Substitutions in a minibinder against a Lichtheimia mitochondrial import inner membrane translocase subunit

The starting design was a 67-residue helical minibinder that rested its second and third helices against a mostly helical patch of the target, a mitochondrial import inner membrane translocase subunit from Lichtheimia. All structures and binding effects described here were computed rather than measured, and they could be mistaken.

Target sequence: MADGEQGLPGGLGGVSTDPTTPKQTVDDYLKQYGGPNSALSKNCDPECSAAADEQKRQECYKTCIKAIAPLMDLPEPQF

Starting design: MSIREIIEEIERLLKHLPKKFARKVRRVIRENPHDKDILRFLLKMVTNVYYEYVLREGGAAALGENN

A model of the two together, with the target as the first chain:
């Protein structure tokens, strides 16, 4: 029964998960998971795109993604 | 709304939603109990899910109609 049920390594997409890897950006996260019809974009863009400046926009998206990503089984952001 | 009020409203809505989704939402609350902005976004998301899942009768959300 339990003969490697752990599933596959999940692809060797050549992604380094080494702690020394630079943190991902909001833009990187959104590019990978936030396509135009995604729940991320639909829920984050209305408020965050209206932010007063770039710093506030970045903070807004970071907050929104942290709240929503777990609900959609998306990976935890490493900002 | 206060953090307490946000959490209470989320819990009210979760009573109508699938257990797996509710568990994920509660995990976010547990991990971010003092971040009002995260909790505010969480409430918005839960509210949207609630409307799509519960209030759309006859499984209209399952039809995928978006026109």
């Amino acid at each position: 029964m339990a003969d490697g049920e752990q599933g596959l390594p999940g692809g060797l997409g050549g992604v380094s998960t080494d702690p020394t890897t630079p943190k991902q950006t909001v833009d990187d996260y959104l590019k990978q998971y936030g396509g135009p019809n995604s729940a991320l974009s639909k829920n984050c863009d209305p408020e965050c795109s209206a932010a007063a400046d770039e710093q506030k926009r970045q903070e807004c998206y970071k907050t929104c993604i942290k709240a929503i990503a777990p609900l959609m089984d998306l990976p935890e952001p490493q900002f | 709304m206060s953090i307490r009020e946000i959490i209470e409203e989320i819990e009210r809505l979760l009573k109508h939603l699938p257990k797996k989704f509710a568990r994920k939402v509660r995990r976010v609350i547990r991990e971010n109990p003092h971040d009002k902005d995260i909790l505010r976004f969480l409430l918005k998301m839960v509210t949207n899910v609630y409307y799509e899942y519960v209030l759309r009768e006859g499984g209209a959300a399952a039809l995928g109609e978006n026109n």

On the binder's second helix, F21, K24 and V25 lay against target L71 and V28 against target P70, while K24 also formed a salt bridge with target D73. On the third helix, I38 covered target T63, K66 and A67, and F41 spread across target E47, C48, C60, T63 and C64. Binder L42 touched target L71, and binder M45 met target N43, I68 and L71. Binder R40 and K44 both paired with target E47, and binder N48 donated or accepted a hydrogen bond at target N43.

The F21Y+I38R+F41Q+K44R mutant was predicted to bind far more weakly than the starting design. No reliable bound arrangement emerged, so its new contacts were unknown. Glutamine replaced a broad aromatic surface at position 41, and arginine put a positive charge near target K66. Either could have hurt, but their effects could not be separated.

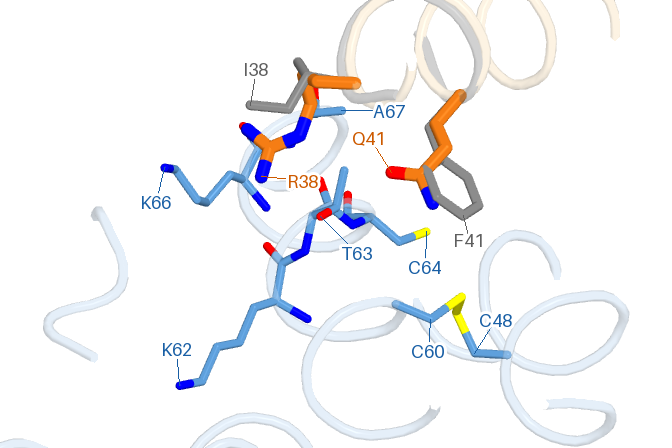
F41Q and I38R, laid onto the earlier design's pose near target C60, T63, C64 and K66, with old side chains gray, new ones orange and target residues blue. Throughout, dashed lines are the polar contacts of just the one model drawn; the description keeps to bonds found in a majority of the models.

Following K24G+D37P+R40K+F41E, the modelled complex was much less stable. Binder E41 still touched target T63 and C64 but brought a negative charge close to target E47, which K40 no longer engaged. Glycine at 24 lost the salt bridge to target D73. Charge repulsion and lost ion pairs probably added together.

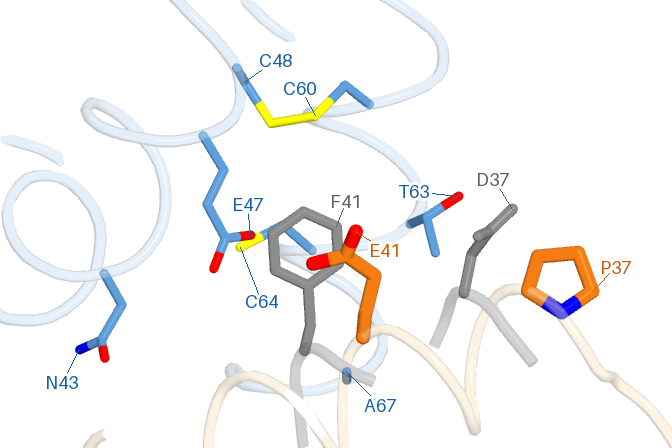
F41E and D37P with target E47, C48, C60, T63 and C64.

For K24F+R40H+K44S+N48D, predicted binding was far poorer than that of the best design so far, still the starting design. The mutant could not be placed with confidence. It lacked all the basic side chains that had paired with target E47 and D73, a plausible cost against an acidic surface.

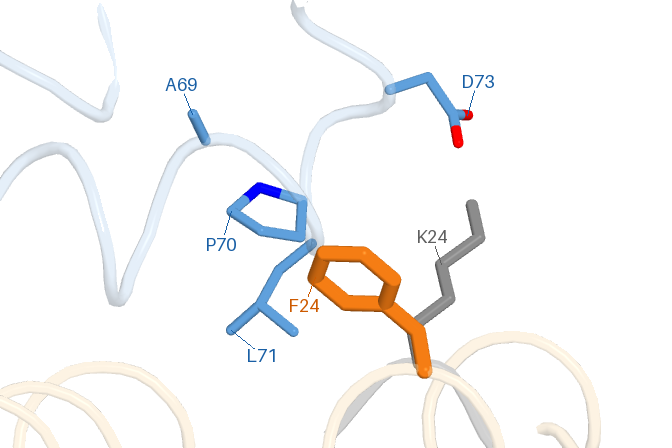
K24F, laid onto the earlier design's pose beside target P70, L71 and D73.

Once K24E+F41M+K44G+M45V was introduced, the design became a much weaker binder in the prediction. The salt bridges from positions 24 and 44 vanished. Binder M41 kept target E47, C60 and C64 but missed C48 and T63, and the shorter V45 no longer reached target L71. Both packing and charge pairing appeared to suffer.

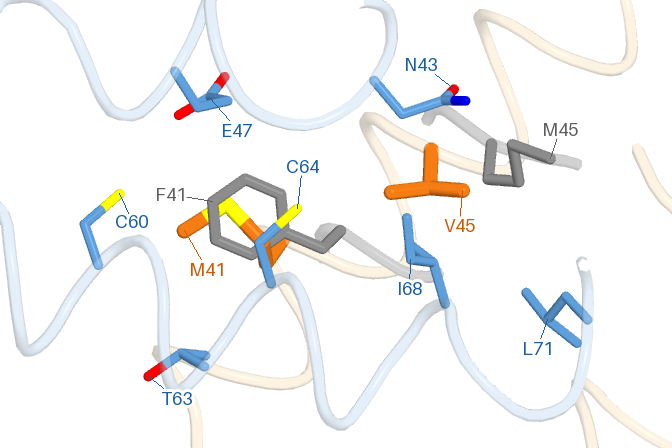
F41M and M45V with target N43, E47, C60, C64, I68 and L71.

Swapped into the best design so far, F21Y+D37G+F41L+K44S severely impaired predicted binding. The model settled on no dependable complex. Leucine offered less surface than the ring that had spanned the target's cysteines, and a glycine may have loosened the third helix, though neither was tested alone.

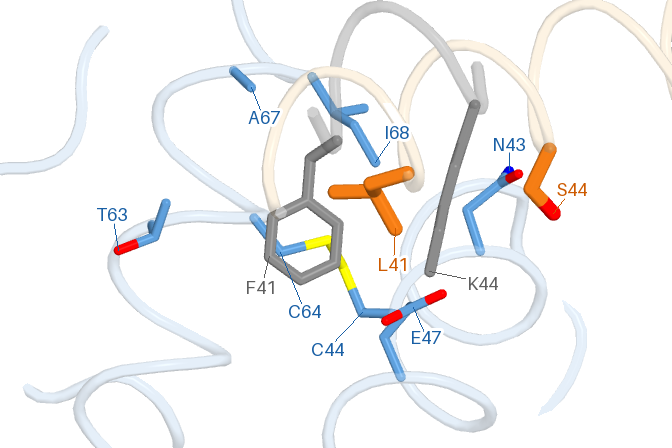
F41L and K44S with target N43, E47, T63, C64 and A67.

With F21K+K24R+L42M+K44Q, the design ended up a weaker predicted binder. Binder K21 gained a hydrogen bond to the backbone of target L71, and R24 preserved the salt bridge to target D73. However, neither Q44 nor the unchanged R40 paired with target E47, M45 slipped off target L71, and binder E31 came near the like charge of target E76. These costs seemed to outweigh the gains.

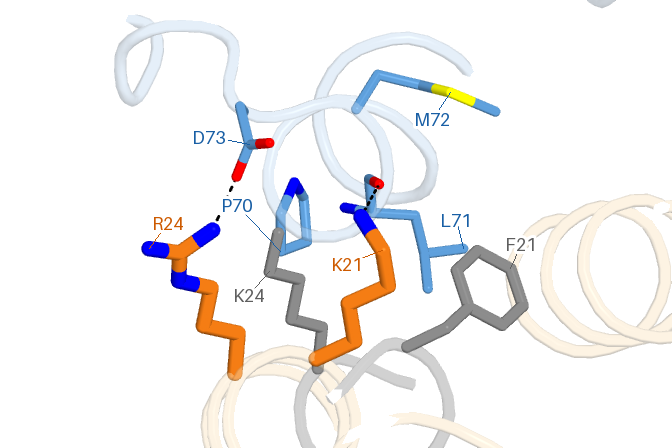
K24R and F21K with target P70, L71, M72 and D73.

The K24F+D37Y mutant was expected to bind far more weakly, and its position on the target was uncertain. Binder D37 had only grazed target T63, whereas K24 had both lain along target L71 and paired with D73. Losing the lysine was therefore the likelier cause, although the bulky tyrosine could also have interfered.

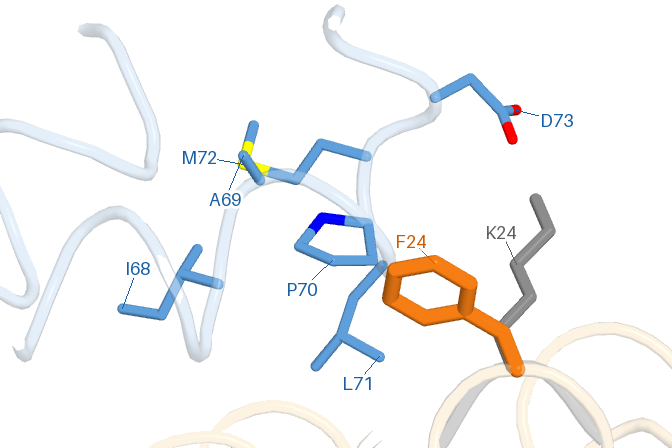
K24F, laid onto the earlier design's pose near target A69, P70, L71 and D73.

After R40H+F41T+L42M+K44E, the computed complex was much less stable, with no trustworthy geometry. Target E47 would have faced a mostly neutral histidine and a glutamate in place of its positive partners. Threonine was also probably too small to cover the surface that binder F41 had occupied.

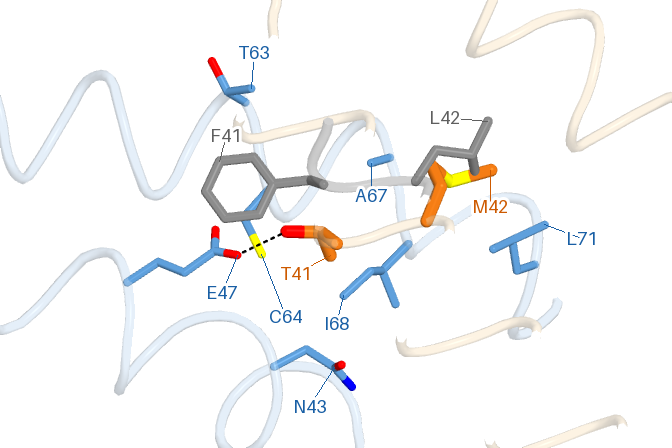
F41T and L42M with target E47, T63, C64, A67 and L71.

Predicted binding for K24V+F41V+L42I+N48Y was far worse than for the best design so far. No convincing bound model was obtained. The mutant gave up the charge that had met target D73 and the amide that had bonded to target N43. It also added β-branched residues, which generally suit helices less well.

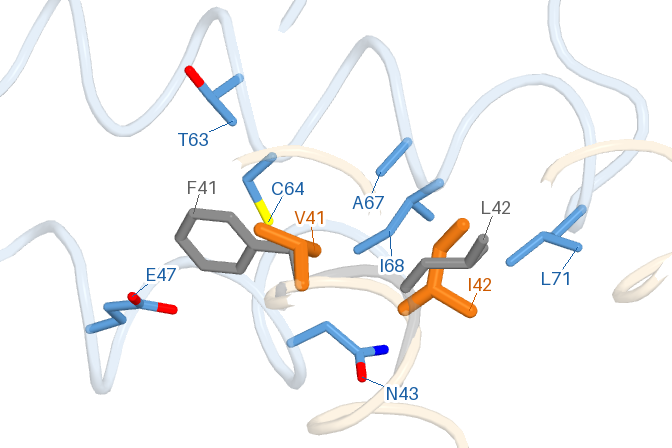
F41V and L42I with target E47, T63, C64, A67 and L71.

Introducing F21L+F41E+K44H+M45Q made the design a weaker predicted binder. Binder E41 again sat near the like charge of target E47, and the salt bridges from positions 40 and 44 were lost. Q45 kept target N43 and I68 but not L71. New packing of binder V46 on target L71 and L42 on target A67 may have softened the loss.

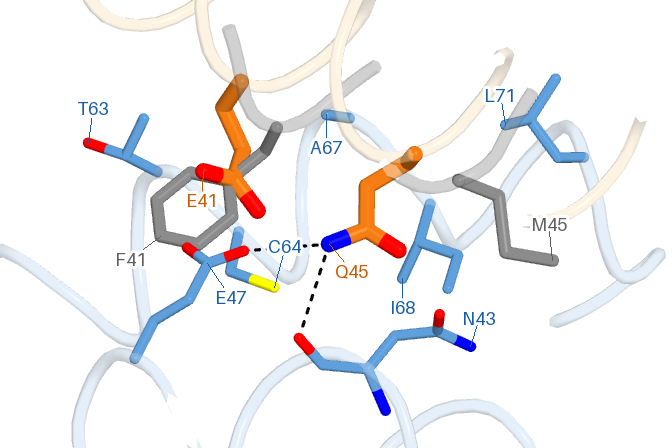
F41E and M45Q with target N43, E47, C64, I68 and L71.

Placed in the best design so far, K24L+L42R+K44R+M45P sharply reduced predicted binding and left the binding mode unresolved. Proline cannot donate a backbone hydrogen bond, so at position 45 it probably distorted the third helix. Leucine at 24 also could not pair with target D73.

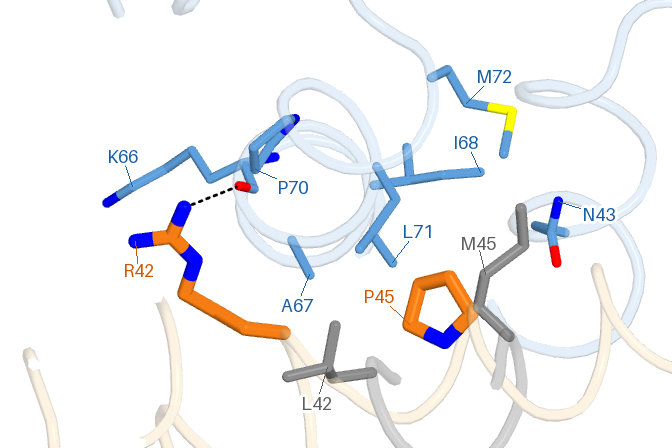
M45P and L42R with target N43, A67, I68 and L71.

With F41L+K44Q swapped in, the design was predicted to bind much more weakly. Binder L41 retained target E47, T63 and C64 but fell short of C48 and C60, while Q44 merely brushed target E47. Glutamine at 44 had already appeared in a less damaged mutant, which suggested, without proving, that the missing ring mattered most.

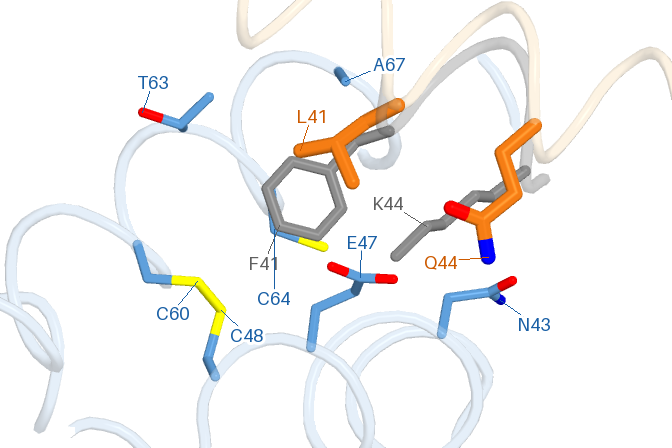
F41L and K44Q with target E47, C48, C60, T63 and C64.

The I38L+Y50F mutant was predicted to bind about as well as the best design so far, and it was not carried forward. Leucine covered target T63, K66 and A67 just as isoleucine had, and binder position 50 made no lasting contact in either form. Both conservative exchanges appeared to be tolerated.

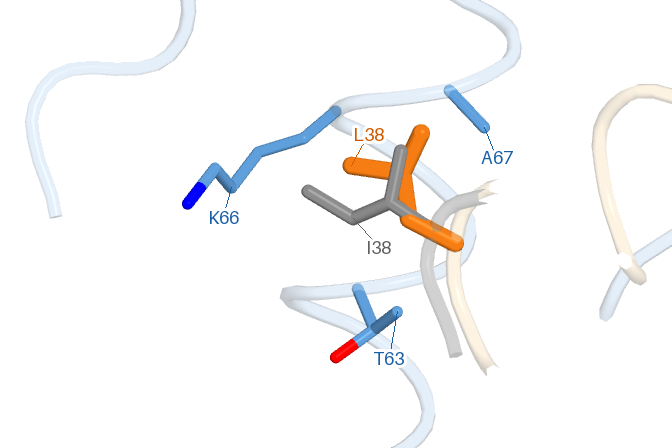
I38L with target T63, K66 and A67.

Following R40V+L42F, the predicted complex was far less stable, and the binder had no well-defined placement. Valine could not replace the ion pair between binder R40 and target E47, and phenylalanine may have crowded the space beside target L71. Keeping F41 was not enough to preserve the modelled complex.

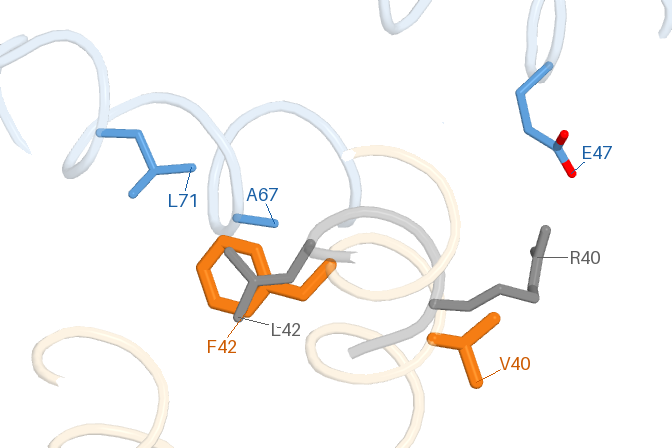
L42F and R40V with target E47, A67 and L71.

For F21L+I38S+F41N+M45N, computed binding was much poorer, again without a credible bound structure. Small polar side chains replaced much of the third helix's nonpolar face. They would probably have covered target C64, A67 and I68 poorly and been costly to strip of water.

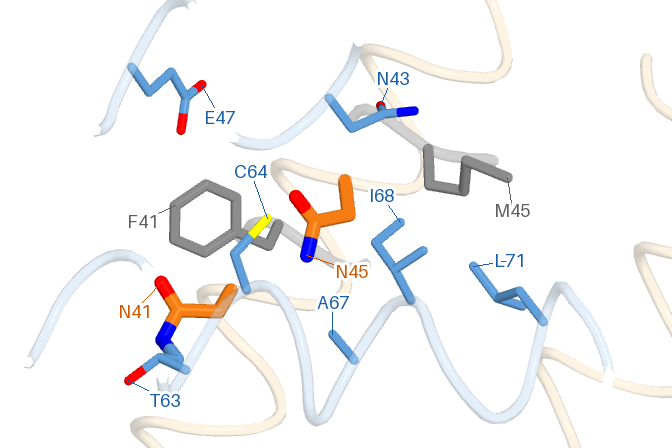
F41N and M45N with target N43, T63, C64, A67 and I68.

Once I38A+L42Q+K44R+M45F was introduced, the design became a tighter predicted binder, and this mutant became the best design so far. Binder F45 kept target N43, I68 and L71, extended to M72, and made a backbone hydrogen bond with N43. Q42 lay against target A67 and L71 and hydrogen-bonded to the backbone of A67. Binder V28 also gained target L71.

Some contacts were surrendered. Binder A38 hardly met the target, F21 left target L71, and R44 rested on target N43 instead of pairing with E47, so the salt bridge from position 44 was evidently dispensable here. The larger ring and the new backbone bond plausibly drove the gain, but no substitution was isolated.

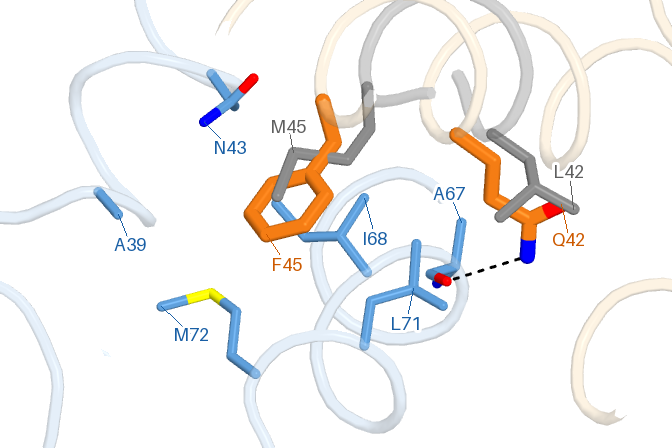
M45F and L42Q with target N43, A67, I68, L71 and M72.

Swapped into this new best design, H16Y+V25A+V54A+E57N impaired predicted binding and was discarded. Only position 25 lay at the interface, where alanine still touched target L71. Binder F21 regained target L71 and V28 reached target A67, but Q42 lost both its hydrogen bond and its packing at A67. The smaller residue may have let the helices shift, although the remote substitutions could have contributed.

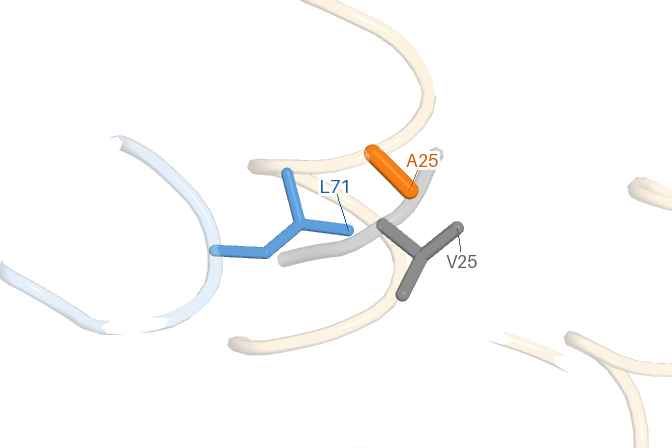
V25A with target L71.

With M1Q+I7R added to the best design so far, the result was a stronger predicted binder, and both substitutions were kept. Position 1, at the binder's N-terminus, and position 7, in its first helix, made no persistent target contact before or after. The contacts did not explain this gain.

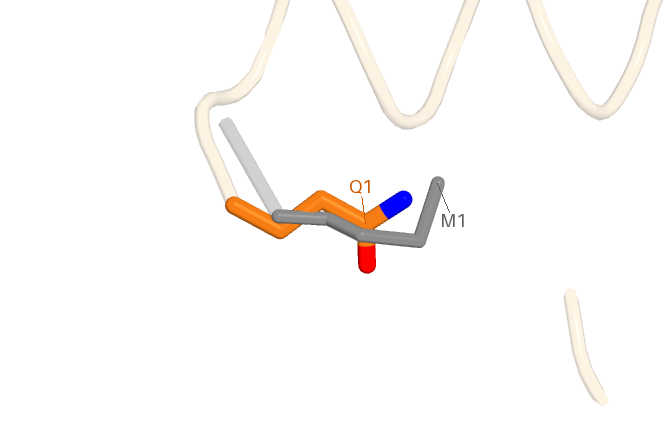
M1Q, with no target residue close enough to be drawn.

The best design overall carried M1Q+I7R+I38A+L42Q+K44R+M45F. It was predicted to bind far better than the starting design, with a confidently modelled interface.

Final design: QSIREIREEIERLLKHLPKKFARKVRRVIRENPHDKDALRFQLRFVTNVYYEYVLREGGAAALGENN

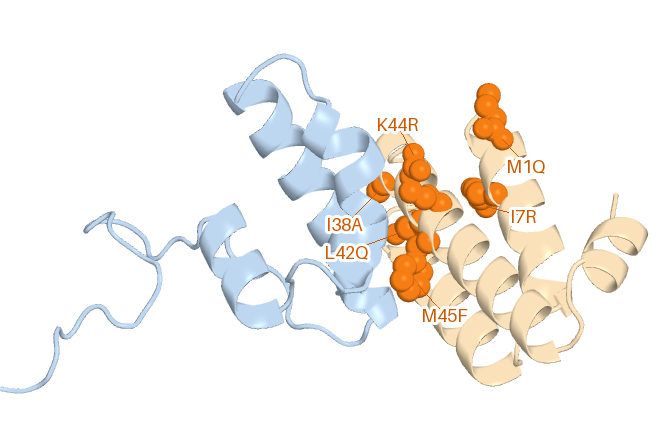
The whole final complex, with the target pale blue, the binder pale orange and side chains that differ from the start shown as orange spheres.

The predictions favored two aromatic anchors on the binder's third helix, with F41 over target E47, C48, T63 and C64, and F45 over target N43, I68, L71 and M72. Binder V25 and V28 supplied nonpolar cover around target P70 and L71. Positive side chains suited the acidic residues flanking this patch, with R40 meeting target E47 and K24 meeting target D73. Amides at binder positions 42 and 48 provided hydrogen bonds to the backbone of target A67 and to target N43, and R44 packed against N43. Position 38 accommodated isoleucine, leucine or, in the final combination, alanine.

Because substitutions always came in groups, the role of each remained an inference. Still, every mutant that replaced K24, R40 or F41 was predicted to bind less well, even when the charge or nonpolar character was conserved. The predictions favored keeping those residues and avoiding acidic side chains near target E47 or D73, smaller or polar residues at position 45, and proline or glycine in the contacting helices.